# Reading a nanobody's interface with a MIP18 family-like protein

The starting design is a 118-residue nanobody set against a helical stretch and neighbouring loops of its target, a MIP18 family-like domain-containing protein from Candidatus Micrarchaeota. Every structure and binding outcome here is an in silico prediction from a model, with nothing measured.

Target: MLTKKDVVDVLMGCKDPELDADIVNLGLIYGISIAEGKDVKVTLTMTSAMCPVTSLILADAQLRLEGLPGVGKVELDLVWDPMWNPDMMSDELKYRNT

Starting nanobody: QVQLQESGGGLVQAGGSLRLSCAASGTTFSIDLTGWYRQAPGKERELVAGITSDGYIHYADSVKSRFTISRDNAKNTVYLQMNSLKPEDTAVYYCAAFDGGRTPTSYWGQGTQVTVSS

This is the structural model for those sequences.
Amino acid sequence: MLTKKDVVDVLMGCKDPELDADIVNLGLIYGISIAEGKDVKVTLTMTSAMCPVTSLILADAQLRLEGLPGVGKVELDLVWDPMWNPDMMSDELKYRNT
Amino acid sequence: QVQLQESGGGLVQAGGSLRLSCAASGTTFSIDLTGWYRQAPGKERELVAGITSDGYIHYADSVKSRFTISRDNAKNTVYLQMNSLKPEDTAVYYCAAFDGGRTPTSYWGQGTQVTVSS
Repeated sequence: MLTKKDVVDVLMGCKDPELDADIVNLGLIYGISIAEGKDVKVTLTMTSAMCPVTSLILADAQLRLEGLPGVGKVELDLVWDPMWNPDMMSDELKYRNT
Repeated sequence: QVQLQESGGGLVQAGGSLRLSCAASGTTFSIDLTGWYRQAPGKERELVAGITSDGYIHYADSVKSRFTISRDNAKNTVYLQMNSLKPEDTAVYYCAAFDGGRTPTSYWGQGTQVTVSS
């Protein structure tokens, strides 16, 4: 049975190369649901709309989640409301240079 | 109908080189990401290198400067040149592609084994 922790651990491997941080610590993950212990839906946003980095991140997240043992369907739901802002980052990430 | 076929895997001594090829066949596809993943026994699948439709290239830190991804659009083929191979590079290497259109679709090859002996 897949857990939300299993999904989060995979997503922490997915990095935004321009910000040098993973999408979980960036605060880009708005929600995770798992149906029947196997079908994964992730609601997420990006720091900007259409760019090559966005395409890389979405593709990497999809492909990595499909590698989870026992996973069924994987759906990524890209949303823009609420709009991402830097306050959504984890404290560790916000203060890494202080 | 899009199919990905890997080739070029095999056994090589540490310090050696291999070149993987991934040929795409079927209908022409619009691809947001094409690249290489690898999976060693007991480990999670990891992105090794990827190239986006507009030419942006990403490498995993563990392979940076040793591996080079390239694309030949005329042949619908993506290559991974692997130099200075280490035993830690031993894994099954998968070609993967992602089309993030209205119906997001992922494509995977069957995998090719790369074994690096010390």

Numbering is sequential along each chain, not by an antibody scheme.

The binder's Leu33, His58, Ala96 and Phe98 cover a largely nonpolar strip of target helix: Leu56, Ala59, Gln62 and Leu63. Binder Tyr37 hydrogen-bonds to target Asp60, and binder Ser106 and Trp108 to target Glu66. From CDR2, Asp54 and Tyr56 reach the target's loops.

Each mutant is compared with the template, the best design so far, which is initially this nanobody.

## 1. S106T

What does S106T do by adding a methyl group in CDR3?

Prediction: It is expected to reduce affinity. The template's Ser106 hydrogen-bonds to target Glu66, while the mutant has no reliable docked pose. Threonine keeps the hydroxyl, so its branch may crowd the site or turn that hydroxyl away.

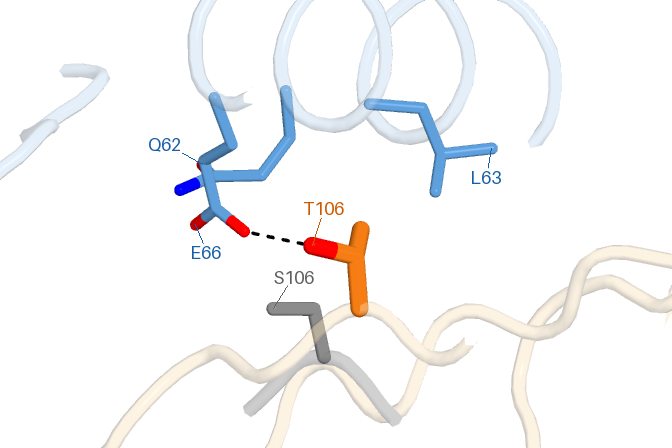
S106T near target Gln62, Leu63 and Glu66, with the old side chain gray, the new one orange and target residues blue. Only one of the repeated predictions is pictured each time, with dashes for its possible hydrogen bonds; a bond that most other predictions lack is treated as absent in the text.

## 2. L33P

How does CDR1 respond to the rigid ring introduced by L33P?

Prediction: A large reduction in affinity is expected. Leu33 lies against target Leu56 and Ala59, and the proline mutant cannot be placed with confidence. Proline has less reach and lacks a backbone NH, so it probably both uncovers the helix and strains the binder.

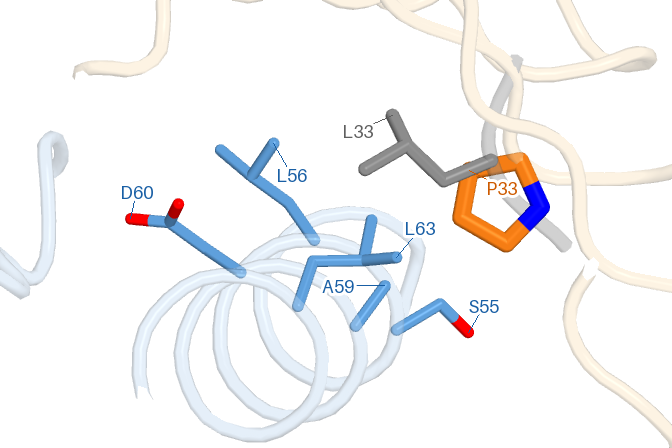
L33P overlaid on the template's pose, near target Leu56, Ala59 and Leu63.

## 3. Y56Q

Y56Q trades an aromatic ring in CDR2 for an amide. What follows?

Prediction: This replacement is expected to reduce affinity sharply. Tyr56 rests on the target's loop residues Pro17 and Pro52; with glutamine, the binding arrangement is uncertain. Aromatic faces stack well against proline, and a flexible, polar chain is likely a poor substitute.

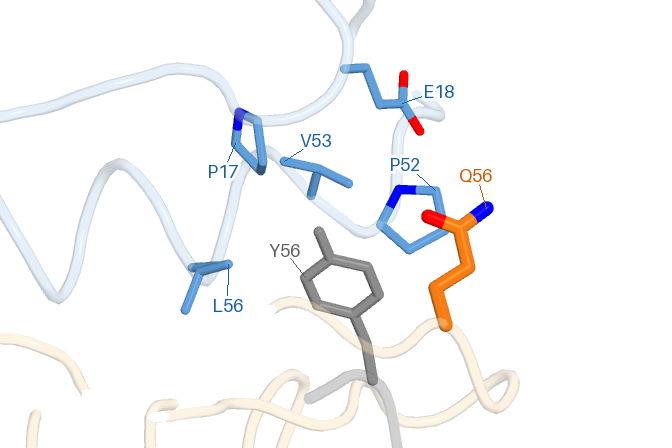
Y56Q with target Pro17, Pro52, Val53 and Leu56.

## 4. D54I

What happens when D54I makes an acidic CDR2 position hydrophobic?

Prediction: Expected affinity falls steeply. Asp54 touches target Pro52, which might seem to invite a nonpolar partner, yet no dependable pose emerges. Aspartate often stabilizes tight turns where branched isoleucine fits badly, so loop shape may matter more than this contact.

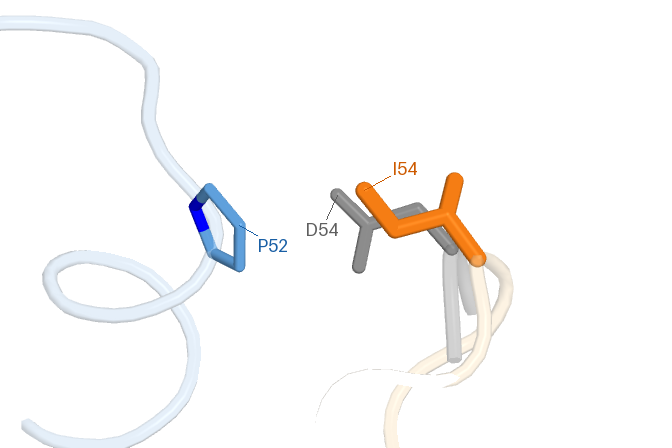
D54I overlaid on the template's pose, beside target Pro52.

## 5. D54I/S106T

How do the CDR2 and CDR3 replacements in D54I/S106T behave together?

Prediction: The pair is expected to reduce affinity greatly. The template's contacts with target Pro52 and Glu66 give way to an unresolved pose. Each replacement is unfavorable alone, and nothing suggests that either compensates for the other.

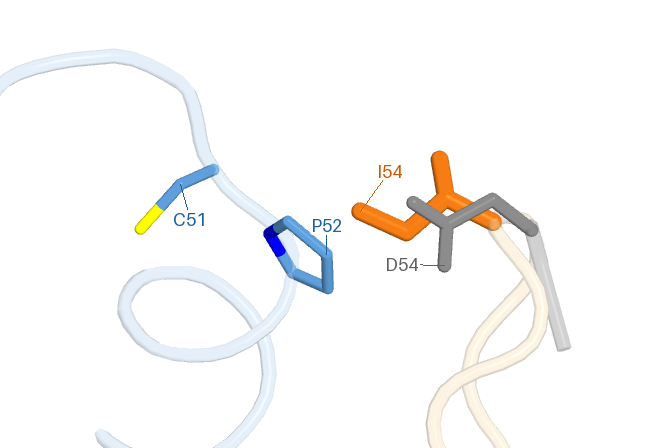
D54I from the double mutant, overlaid on the template's pose near target Cys51 and Pro52.

## 6. D54E

D54E keeps the charge and lengthens the side chain. Does that matter?

Prediction: Affinity is expected to decline, though less than with isoleucine. The model cannot settle where this mutant sits relative to target Pro52. Charge alone seems insufficient, and aspartate's shorter reach may suit the CDR2 turn better.

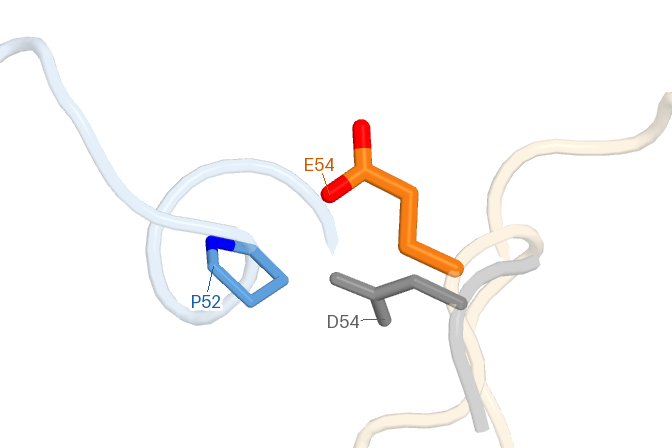
D54E beside target Pro52.

## 7. D32G

What comes of removing a CDR1 side chain with D32G?

Prediction: The mutant is expected to have reduced affinity. Asp32 only grazes target Ser55, and the glycine version has no trustworthy pose. So faint a contact hardly explains the result, although glycine might loosen the loop that presents binder Leu33.

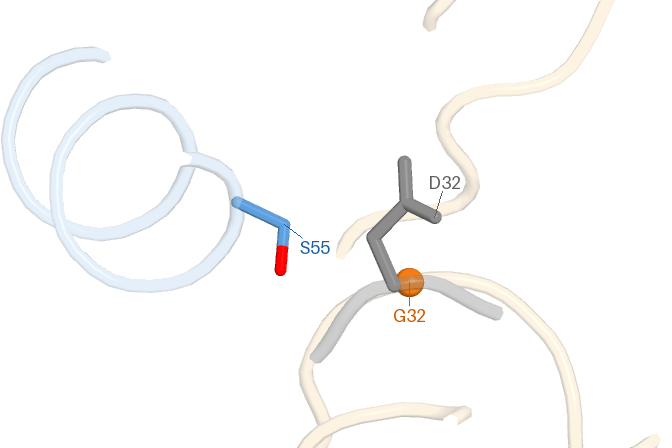
D32G beside target Ser55.

## 8. F98W

What is the effect of enlarging a CDR3 aromatic ring through F98W?

Prediction: F98W is expected to enhance affinity, and this mutant becomes the template. Phe98 contacts target Ala59 and Gln62; tryptophan keeps both and adds Leu58. Its broader ring plausibly buries more of the helix surface. The gain comes even though binder Asp61 now lies near target Asp20, a potentially repulsive pairing.

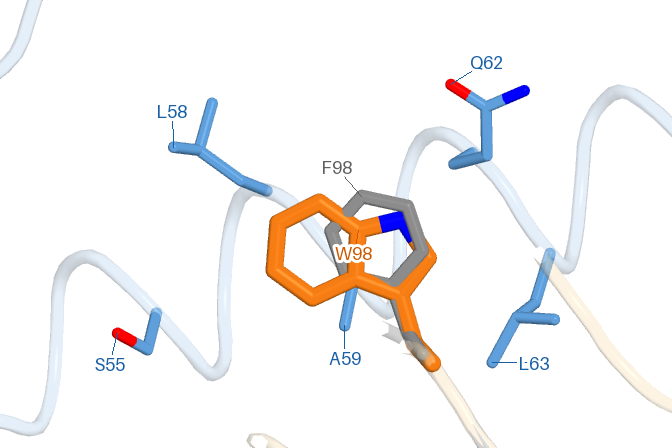
F98W against target Ser55, Leu58, Ala59, Gln62 and Leu63.

## 9. H58Y/S106G

With Trp98 in place, how does H58Y/S106G fare, enlarging a CDR2 ring and removing a CDR3 side chain?

Prediction: Together, these replacements are expected to reduce affinity. Tyr58 keeps histidine's contact with target Leu56 and adds Pro17. Gly106 still hydrogen-bonds to target Glu66, now through its backbone, but binder Trp108 loses its bond to that glutamate. The polar loss may outweigh the added packing, though neither replacement is tested alone.

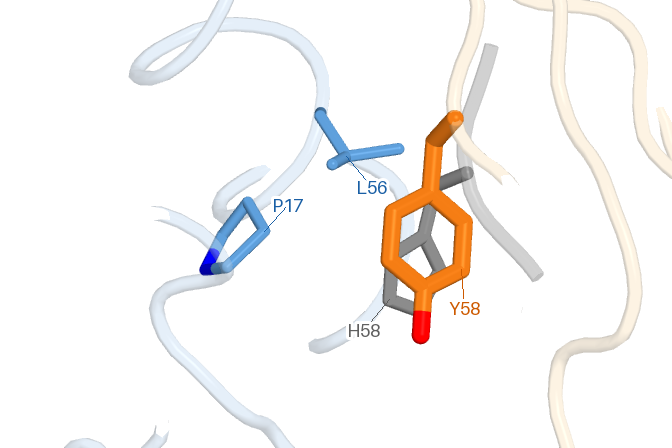
H58Y from the double mutant, with target Pro17 and Leu56.

## 10. Y56W

What does a larger aromatic do in CDR2, as in Y56W?

Prediction: It is expected to reduce affinity substantially. In the current template, Tyr56 nestles against target Pro52 and Val53, whereas the tryptophan mutant finds no convincing placement. Taken with glutamine, this suggests that the site needs tyrosine's particular size and shape, beyond aromatic character.

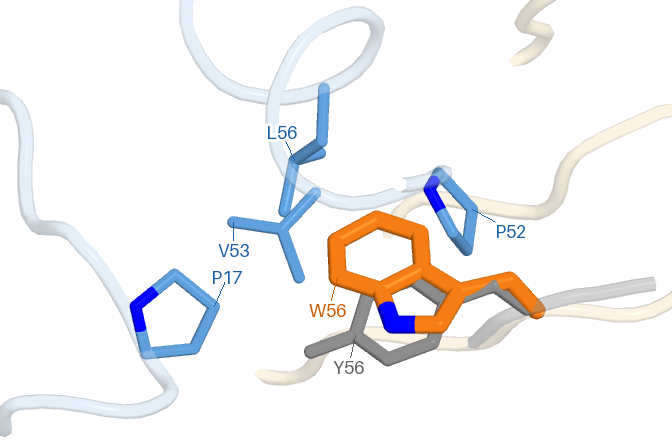
Y56W overlaid on the template's pose, near target Pro17, Pro52, Val53 and Leu56.

## 11. S106Q

S106Q puts a longer polar side chain in CDR3. What is the result?

Prediction: A steep drop in affinity is expected. Glutamine could in principle replace serine's hydrogen bond to target Glu66, but the modelled pose is unreliable. As with threonine, extra bulk may disturb the close approach that serine allows.

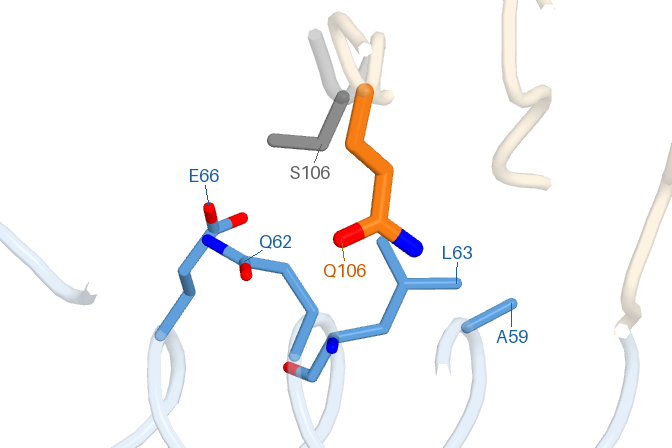
S106Q overlaid on the template's pose, near target Ala59, Gln62, Leu63 and Glu66.

## 12. L33I/D54G

What about L33I/D54G, which moves a side-chain branch in CDR1 and makes CDR2 more flexible?

Prediction: This combination is expected to reduce affinity markedly. In the template, Leu33 covers target Leu56 and Ala59, while Asp54 now just brushes Pro52. The mutant's docking is unclear. Isoleucine may fit the helix poorly, or glycine may unsettle the turn; the two effects cannot be separated.

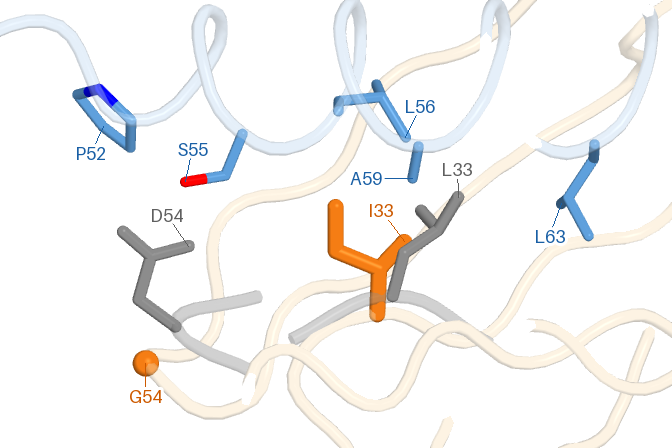
L33I/D54G with target Pro52, Ser55, Leu56, Ala59 and Leu63.

## 13. Y56K/A96L

Y56K/A96L adds a positive charge to CDR2 and bulk to CDR3. Which way does binding move?

Prediction: Much lower affinity is expected. The template's Tyr56 meets target Pro52 and Val53, and its Ala96 meets Leu63, but the mutant yields no credible pose. Lysine gives up the flat ring, and leucine may overfill the space around Leu63. Either could be responsible.

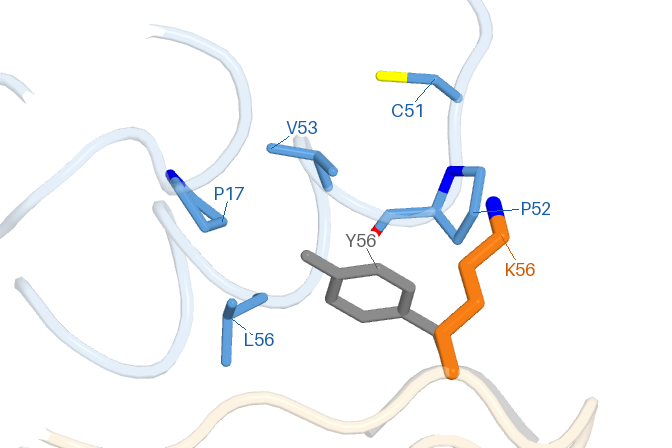
Y56K from the double mutant, overlaid on the template's pose near target Pro17, Pro52, Val53 and Leu56.

## 14. H58K

How does H58K, swapping a CDR2 ring for a long basic chain, affect binding?

Prediction: The replacement is expected to reduce affinity by a wide margin. His58 leans on target Leu56, and with lysine the model loses confidence in the complex. A full positive charge may be unwelcome beside this nonpolar surface.

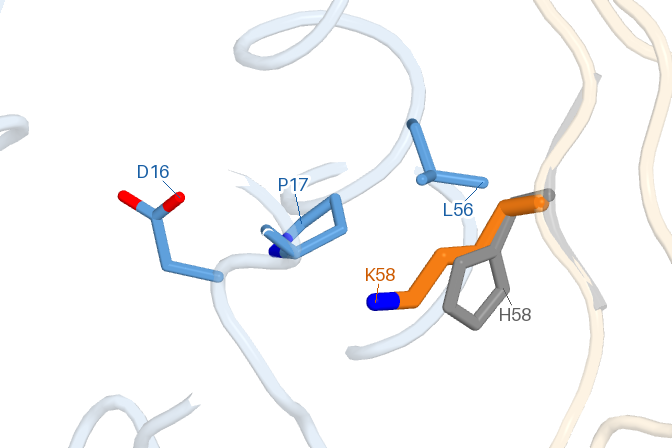
H58K overlaid on the template's pose, near target Asp16, Pro17 and Leu56.

## 15. T52I/H58E

What happens when T52I/H58E gives CDR2 both a hydrophobic and an acidic side chain?

Prediction: The pair is expected to enhance affinity, so both replacements join Trp98 in the template. Binder Thr52 scarcely reaches target Pro52, whereas Ile52 presses on target Leu56, a natural hydrophobic match. Glu58 keeps histidine's contact with Leu56 and adds Pro17, presumably through its methylene groups.

Elsewhere, binder Tyr37, Glu44 and Arg45 gain packing with target Asp60, Val10 and Gly67, respectively. Binder Tyr56 leaves target Pro52, and binder Asp61 is no longer close to target Asp20. Better coverage of Leu56 and less repulsion may both help, but neither replacement can be credited alone.

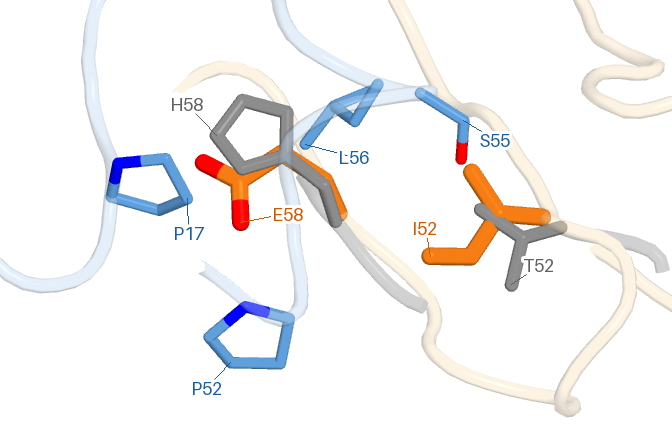
T52I/H58E with target Pro17, Pro52, Ser55 and Leu56.

## 16. D54I

How does D54I behave now that CDR2 carries Ile52 and Glu58?

Prediction: Once more, it is expected to reduce affinity strongly. Asp54 makes only marginal contact with target Pro52, yet replacing it leaves the pose in doubt. The contact cannot account for this, which again points to a role in shaping the loop.

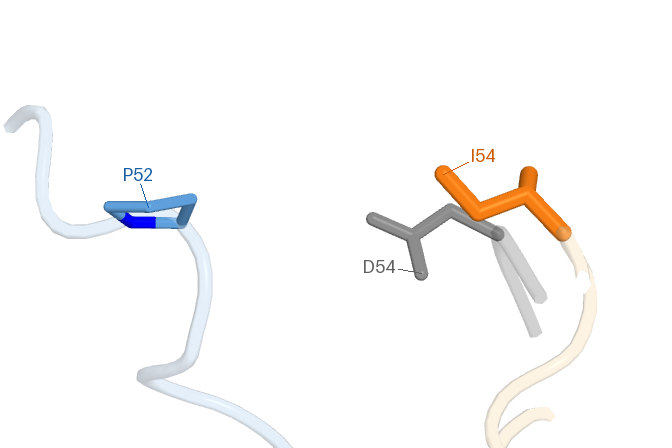
D54I overlaid on the template's pose, next to target Pro52.

## 17. L33F

What does an aromatic ring bring to CDR1 in L33F?

Prediction: Enhanced affinity is expected, and the mutant becomes the template. Phe33 retains leucine's contacts with target Leu56 and Ala59 and extends to Leu63, although binder Glu44 loses touch with target Val10. The ring probably spans more of the nonpolar strip, a reach that neither proline nor isoleucine offers.

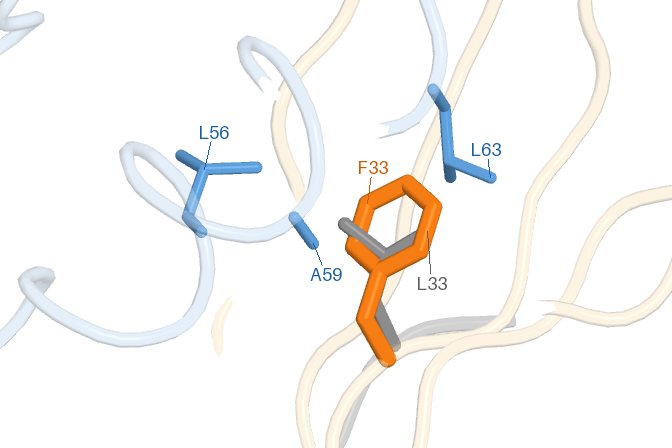
L33F against target Leu56, Ala59 and Leu63.

## What this target asks of a binder

The best design carries L33F/T52I/H58E/F98W and is predicted to bind far more strongly than the starting nanobody, in a confidently modelled pose.

Final nanobody: QVQLQESGGGLVQAGGSLRLSCAASGTTFSIDFTGWYRQAPGKERELVAGIISDGYIEYADSVKSRFTISRDNAKNTVYLQMNSLKPEDTAVYYCAAWDGGRTPTSYWGQGTQVTVSS

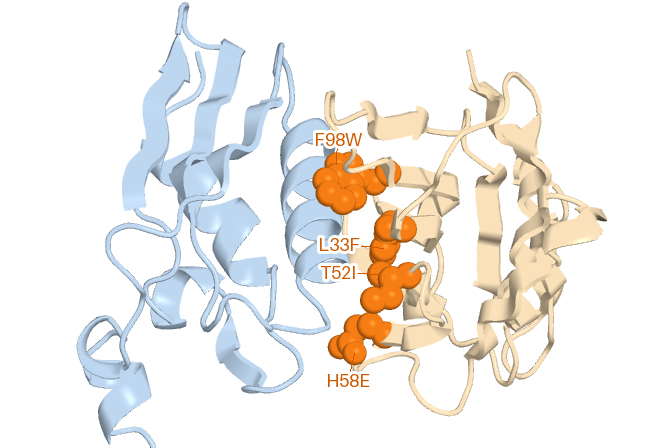
The final complex, with the target pale blue, the binder pale orange and side chains that differ from the start as orange spheres.

The predictions favor broad nonpolar coverage of the target helix. Binder Phe33 spans Leu56, Ala59 and Leu63, while binder Trp98 covers Ser55, Leu58, Ala59 and Gln62. Hydrophobic Ile52 and acidic Glu58, supported only as a pair, close around target Leu56. Tyrosine is the preferred residue at binder position 56, where it now meets target Pro17, Val53 and Leu56.

Polar contacts border this patch. Binder Tyr37 hydrogen-bonds to target Asp60, the small Ser106 and Trp108 bond to target Glu66, and binder Asp61 forms a salt bridge with target Lys15. Binder Tyr37, Ala96 and Trp108 also surround target Leu63.

On the binder, the predictions argue against proline at 33, glutamine or tryptophan at 56, lysine at 58 and anything bulkier than serine at 106. They also favor keeping Asp32 and Asp54, which seem to matter more than their slight contacts suggest.